# A minibinder against a Leotiomycetes NAD(P)-binding protein

Target, an NAD(P)-binding protein from Leotiomycetes, or possibly one domain of it: MASRKLILTISASLHLAGHPISSILSKQWSLAPPELSSRFENIGYQVDPTDPNTVSGLRKVIKERQWDGIIFGWCIRGHVEFTELFEKLVQVAFKELIKNRNGRVEGNEVKVMFCEGPGGLVKAVARNFPGGL

Starting binder, 86 residues: SLSGAEKKEVAFQKRRLGASLRASLRFLRDALAKMKDGAKRAQTKDARKQVKGLLKELAKAKNLAEIQVVEDKMAVVMKPFVEYVV

The two are predicted to dock like this:
């Protein structure tokens, strides 16, 4: 029964490493304990710094679903060359999250999360959605 | 021969992948600066050398198929470093 919590992970992994975020997520969640992985669906948004529509694409993806959490990946946040891009992505995400507050109960707000790399993805989710939630 | 639309797409993909390969070089440089392990350092220096070679291959690419070969090679070269990327 099982509606899983819906998590969006935002990453430039294809641009930086030639590997789509979807394959990174699949690998990392396959390593998670089943009692954790059964509670979450983690979908990736592939940021392309060379695409002028990459920021508006994030807005569209956020609007399409009722997200429980958003993870900003390290490869954008951790590199100074992406400072302006990261700022725009955060602004767009917060703007859409503020718009969606009218339909949410206080205390059940979208969790904004960060990770230090692929190995931190499951840990970030676990610390923000403790057992029983 | 390539049509005008195909030439525009080739030029676009060469710019996109070129930017991607150059970003990967900077990422590997930054990773190398933090590494202490000699074997991992050697692996990273070799990966940077291979990415530089891919930039040369990309410059010679004349069509989308040749660009895709370069992109596929990038994914192979960068596979050991995916653990540092998300």
């Amino acid at each position: 029964m099982a509606s899983r919590k819906l998590i969006l992970t935002i990453s430039a992994s294809l641009h930086l490493a030639g590997h789509p975020i979807s394959s990174i997520l699949s690998k990392q969640w396959s390593l998670a304990p089943p009692e954790l992985s059964s509670r979450f669906e983690n979908i990736g948004y592939q940021v392309d710094p060379t695409d002028p529509n990459t920021v508006s694409g994030l807005r569209k993806v956020i609007k399409e679903r009722q997200w429980d959490g958003i993870i900003f990946g390290w490869c954008i946040r951790g590199h100074v060359e992406f400072t302006e891009l990261f700022e725009k992505l955060v602004q767009v995400a917060f703007k859409e999250l503020i718009k969606n507050r009218n339909g949410r109960v206080e205390g059940n707000e979208v969790k904004v999360m960060f990770c230090e790399g692929p190995g931190g993805l499951v840990k970030a989710v676990a610390r923000n959605f403790p057992g029983g939630l | 021969s390539l049509s005008g639309a195909e030439k525009k797409e080739v030029a676009f993909q060469k710019r996109r992948l070129g930017a991607s390969l150059r970003a990967s070089l900077r990422f590997l440089r930054d990773a190398l600066a933090k590494m202490k392990d000699g074997a991992k350092r050697a692996q990273t220096k070799d990966a940077r050398k291979q990415v530089k070679g891919l930039l040369k291959e990309l410059a010679k690419a004349k069509n989308l198929a040749e660009i895709q070969v370069v992109e596929d090679k990038m994914a192979v070269v960068m596979k050991p470093f995916v653990e540092y990327v998300v």

The site centred on target residues Ser13 to His19, flanked by Trp74 to Glu81 and the Pro118 loop. The binder met it with helix 1, helix 3 and its C-terminal tail. All structures and binding outcomes here came from computational prediction, not measurement. Each design was made from the parent, meaning the best design up to that point.

## The contacts at target His79 and His19

Consider F27D. Relative to the parent, predicted affinity fell sharply. Binder Phe27, in helix 1, had rested against target His79, and with aspartate the complex could not be modelled reliably. A short, charged side chain was probably too costly to bury there.

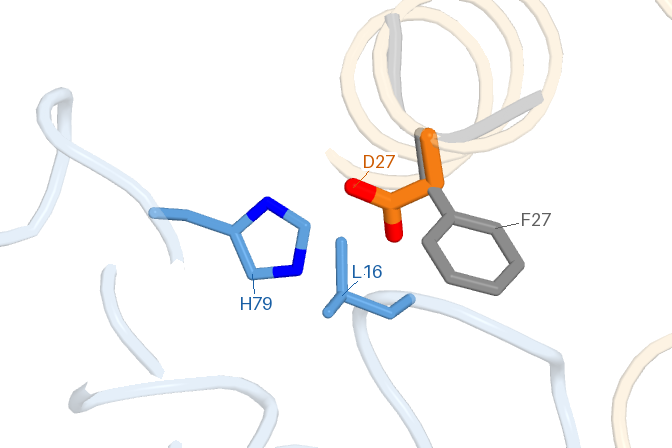
F27D overlaid on the parent's pose near target Leu16 and His79, with the old side chain gray, the new one orange and target residues blue. Here and below, any dashes link polar atoms that lie close in one sampled model; the discussion ignores those that don't recur across predictions.

The A75L variant was predicted to bind far less tightly than the parent. Binder Ala75, in helix 3, had touched target His19 and hydrogen-bonded to it through its backbone. Leucine gave no trustworthy arrangement, suggesting that this close approach left little room.

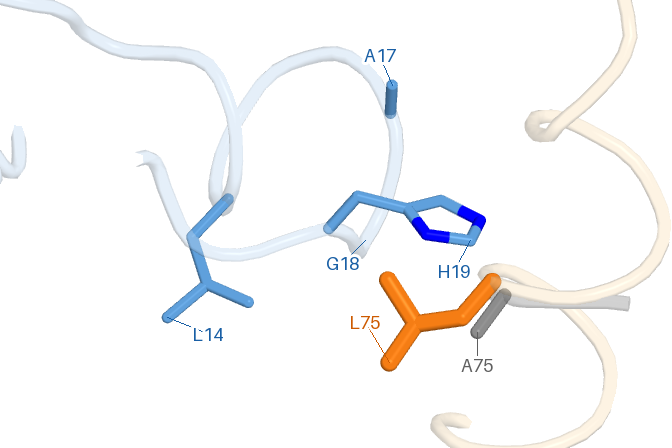
A75L overlaid on the parent's pose, with target Leu14, Ala17, Gly18 and His19.

K79E was worth a look, because it improved predicted binding. One turn along helix 3, binder Lys79 had simply leaned on target His19. Glutamate kept that contact and added a hydrogen bond, plausibly because a carboxylate is a good acceptor for an imidazole NH. This design became the parent.

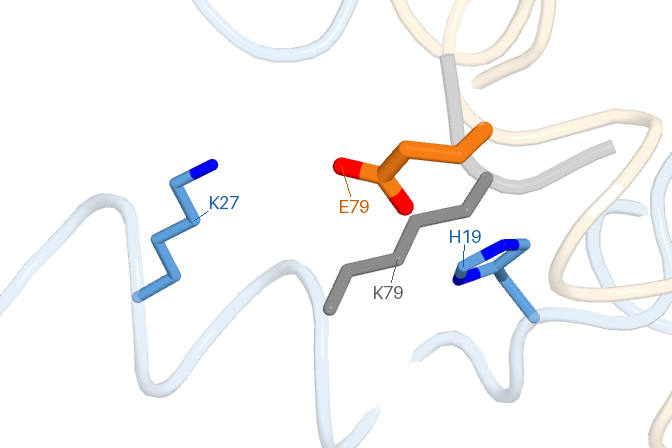
K79E with target His19 and Lys27.

## The helix faces and the tail

With E71K, predicted affinity was essentially unchanged, and the parent was kept. Binder Glu71, in helix 3, had only grazed target Leu14, and lysine found no lasting partner. A salt bridge appeared elsewhere, between binder Arg16 and target Asp48, without evident benefit.

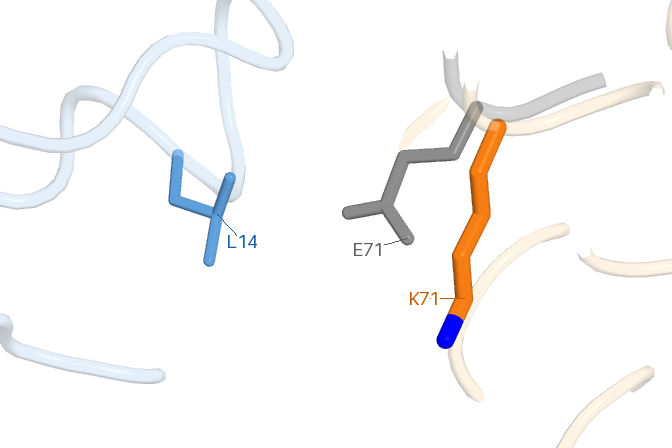
E71K with target Leu14.

The F27L variant bound about as tightly as the parent in the model and was not adopted. Leucine lay against target Leu16 instead of His79, while binder Val85 lost touch with target Cys75. Taken with the aspartate result, this suggested that position 27 needed a hydrophobic group but not necessarily a ring.

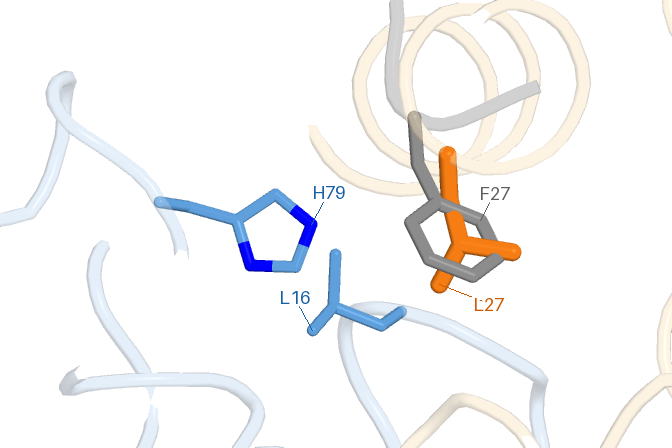
F27L with target Leu16 and His79.

V85S deserved attention because it impaired predicted binding. In the tail, binder Val85 had nestled against target Ser13, Ala17 and Cys75, with a main-chain hydrogen bond to Cys75. Serine merely brushed these residues, and was probably too small and polar to fill the space. Valine stayed.

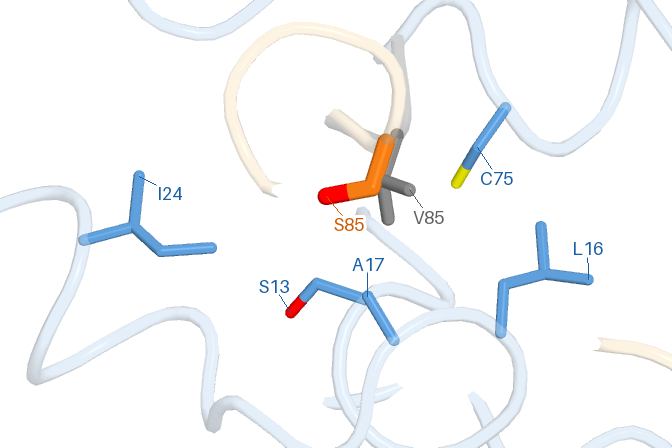
V85S with target Ser13, Leu16, Ala17, Ile24 and Cys75.

## The rim of the site

Next came R16K/A31E/M74R, which raised predicted affinity. In helix 1, binder Lys16 formed a salt bridge with target Asp48, which arginine had only skimmed in the parent. Binder Glu31 came lightly against target Trp74 and His79, where alanine had made no regular contact.

In helix 3, binder Arg74 kept methionine's contacts with target Ala17 and Gly18 and added hydrogen bonds to the backbone of target Leu14 and His15. Arginine suits such a spot, offering an aliphatic stem and donors for carbonyl oxygens. The mutations were carried forward together, and none could be credited alone.

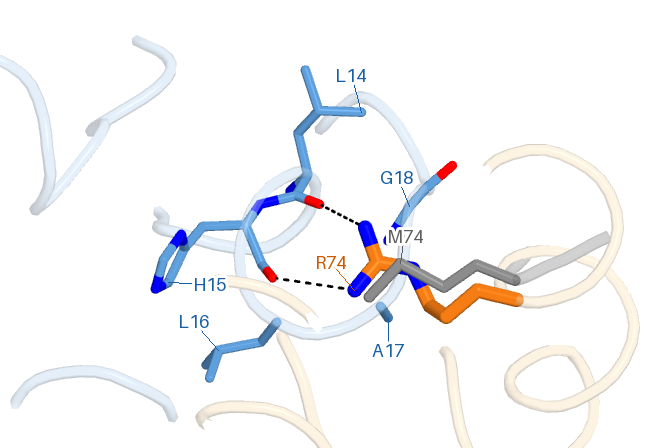
M74R with target Leu14 through Gly18.

E71K, tried on this new parent, gave a complex predicted to bind more tightly, and was retained. Neither glutamate nor lysine held a contact with the target, so any effect was presumably indirect. Binder Lys16 gained a hydrogen bond to target Thr50 and binder Glu31 one to target Trp74, while binder Ala75 left target Gly18. The contacts did not reveal how position 71 would cause this.

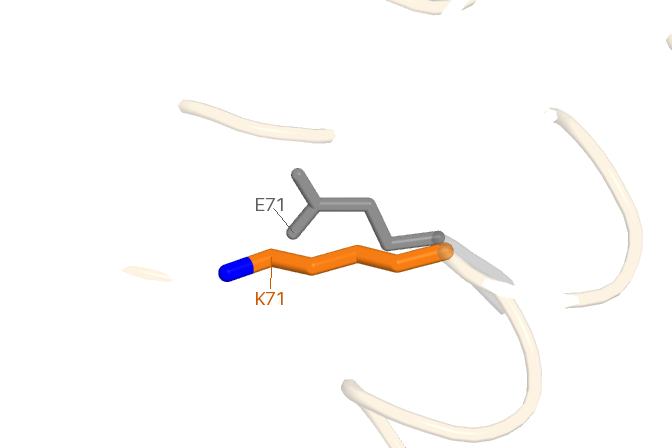
E71K, with no target residue near enough to be drawn.

E31V/A39K/R74M was worth examining, because it weakened predicted binding. Binder Val31 could not keep the hydrogen bond to target Trp74. Binder Met74 still covered target Ala17 and Gly18 but lost the bonds to the target backbone, and position 39, in helix 2, remained out of contact. The lost polar bonds likely outweighed some new tail contacts, though the blame could not be divided. The parent stood.

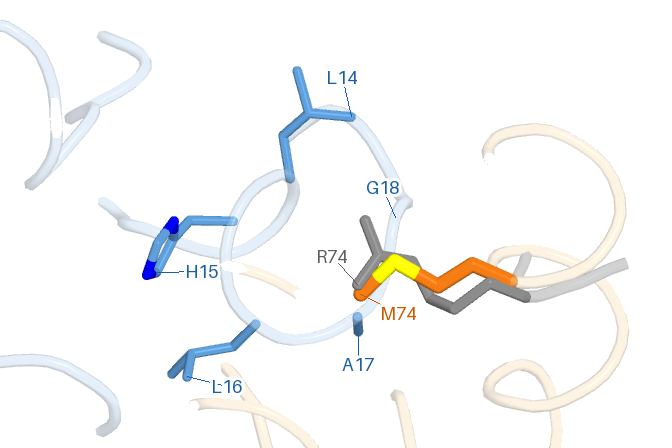
R74M with target Leu14 through Gly18.

## Charged side chains of helices 1 and 3

Take R26I. Predicted affinity dropped far below the parent's. Binder Arg26 had lain along target Glu81 and formed a salt bridge with it, whereas isoleucine made no persistent contact. Binder Lys16 and Ser20 also lost their polar bonds to the target, although binder Leu28 reached target Leu16 and Ala17. The salt bridge may have held helix 1 in register.

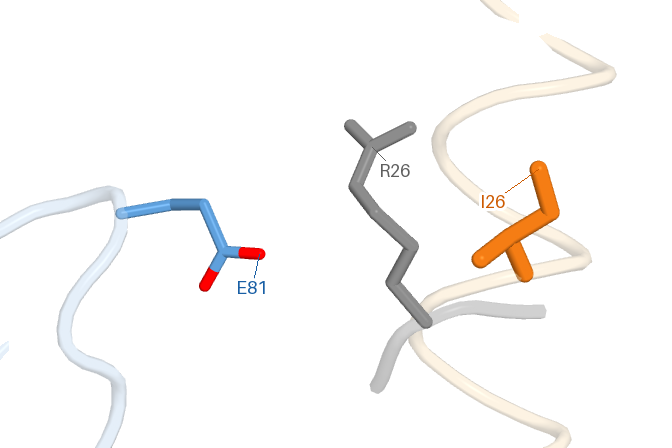
R26I with target Glu81.

The K16N/D30N/A75P variant was expected to bind much less tightly than the parent. Binder Asn16 lost the salt bridge to target Asp48 and scarcely reached Thr50. Binder Asn30 gave up aspartate's hydrogen bond and close contact with target His79. Binder Pro75 kept the backbone bond to target His19 and added contact with Gly18, though proline can strain a helix. Any of these mutations might have contributed.

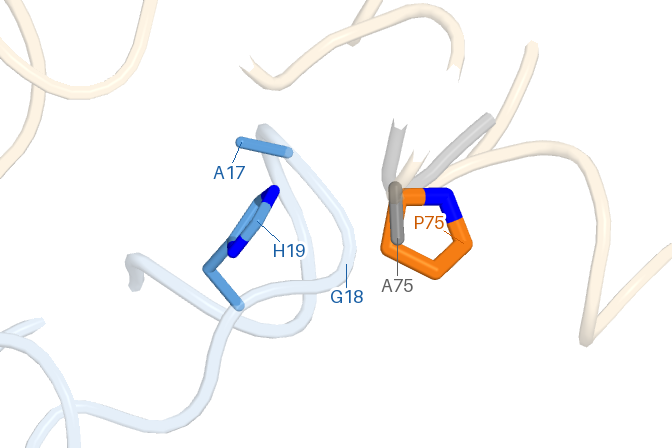
A75P with target Ala17, Gly18 and His19.

R74K merited a look, because it severely impaired predicted binding while conserving the charge. Binder Lys74 still hydrogen-bonded to the backbone of target Leu14 and His15, but no longer covered Ala17 and Gly18. Binder Asp30 also let go of target His79. Arginine apparently supplied both bonding and surface contact, whereas lysine and methionine each offered only part. The parent was kept.

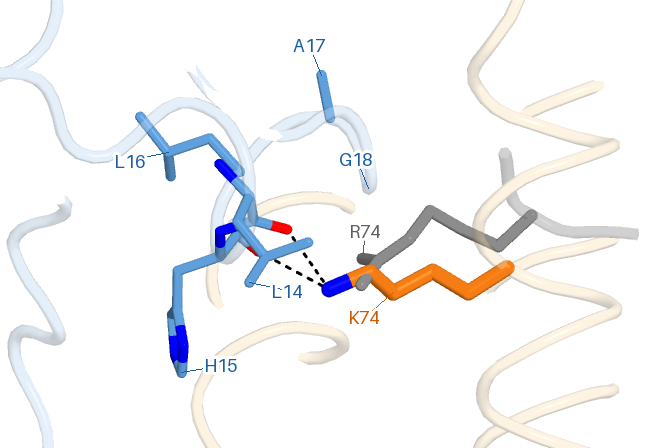
R74K with target Leu14 through Gly18.

With K16I, predicted affinity fell steeply, and no reliable model of the complex emerged. Binder Lys16 had engaged target Asp48 and Thr50. Isoleucine can provide neither a salt bridge nor a side-chain hydrogen bond, so this polar loop probably lost its partner.

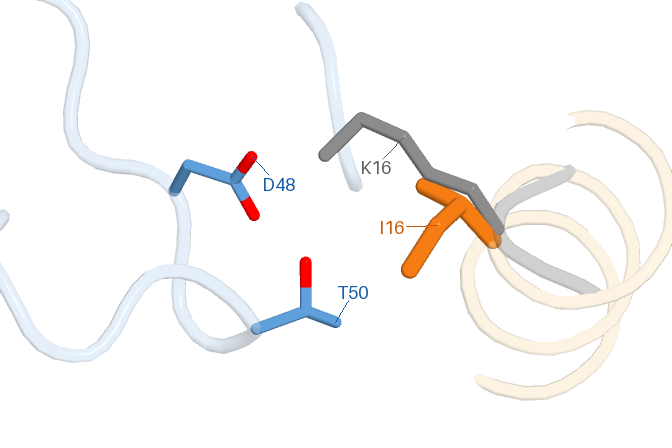
K16I overlaid on the parent's pose, with target Asp48 and Thr50.

## The tail and the middle of helix 1

The E83S variant was predicted to bind about as tightly as the parent and was not taken forward. Binder residue 83 bonded to target Gly119 main chain to main chain, which serine did just as glutamate had. That likely explained the tolerance. A new contact between binder Phe27 and target Cys75 brought no clear gain.

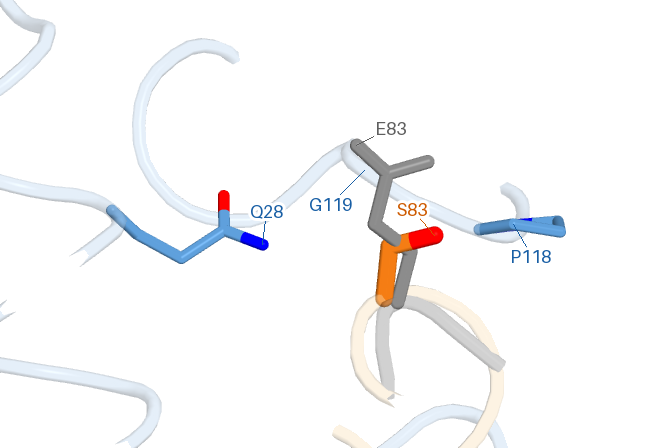
E83S with target Gln28, Pro118 and Gly119.

A23I was instructive, because it reduced predicted binding. Binder Ala23 had sat against target His15, and isoleucine extended to target Leu16 and Pro49 as well. However, binder Ser20 shifted its hydrogen bond off the target His15 backbone, and binder Asp30 lost target His79. The extra bulk seemed to displace helix 1, and alanine was kept.

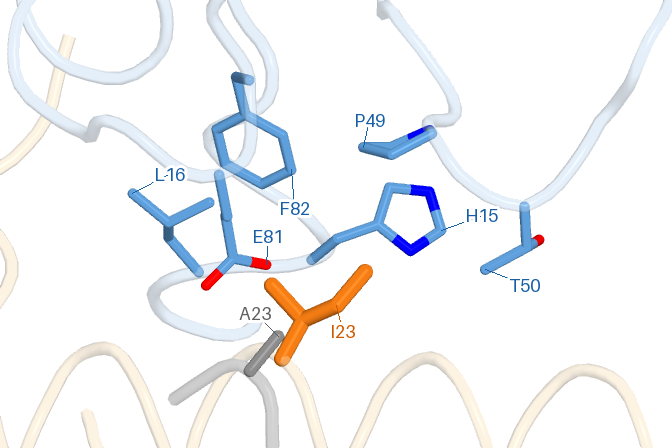
A23I with target His15, Leu16, Pro49, Thr50, Glu81 and Phe82.

Consider Y84I, which lowered predicted affinity relative to the parent. Isoleucine touched target Pro118 as binder Tyr84 had, but contacts faded elsewhere, including binder Glu31 with target Trp74 and binder Glu79 with target His19. Aromatic rings stack well on proline, so tyrosine may have seated the tail better, though the local contacts did not settle this. Tyrosine stayed.

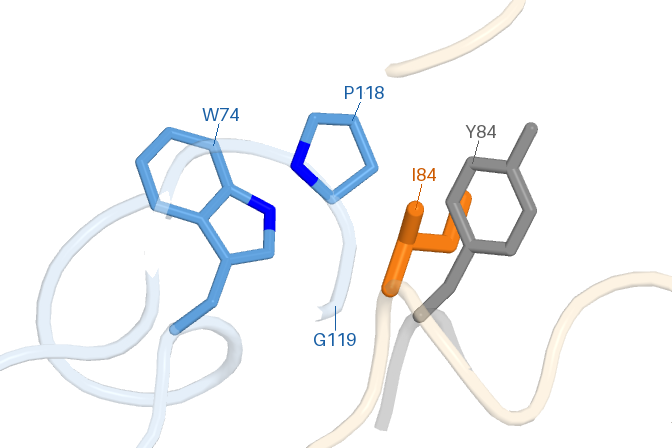
Y84I with target Trp74, Pro118 and Gly119.

## The interface as a whole

The best design carried R16K/A31E/E71K/M74R/K79E. It had a confidently modelled interface and was predicted to bind far better than the start.

Its sequence: SLSGAEKKEVAFQKRKLGASLRASLRFLRDELAKMKDGAKRAQTKDARKQVKGLLKELAKAKNLAEIQVVKDKRAVVMEPFVEYVV

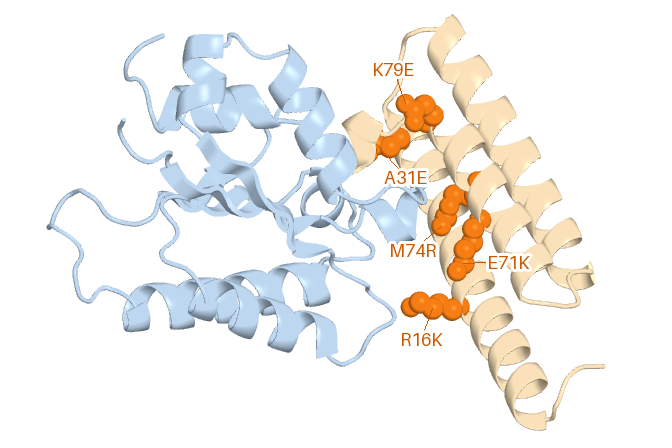
The final complex, with the target pale blue, the binder pale orange and side chains that differ from the start as orange spheres.

Along binder helix 1, the predictions favored Lys16 facing target Asp48 and Thr50, Arg26 facing target Glu81, and a hydrophobic residue at 27. The acidic binder residues Asp30 and Glu31 hydrogen-bonded to target His79 and Trp74, though neither was tested alone. On helix 3, the models preferred Arg74 against target Leu14 to Gly18 and Glu79 beside target His19, with Lys71 helping only in the later background. In the tail, they favored an aromatic residue at 84 against target Pro118 and a nonpolar one at 85 against target Ala17, while position 83 accepted a smaller side chain.

The changes to avoid, by these predictions, were added bulk at binder Ala23 or Ala75, an acid at 27, a small polar residue at 85, hydrophobic replacements for the basic residues at 16 and 26, and even the conservative exchange of Arg74 for lysine.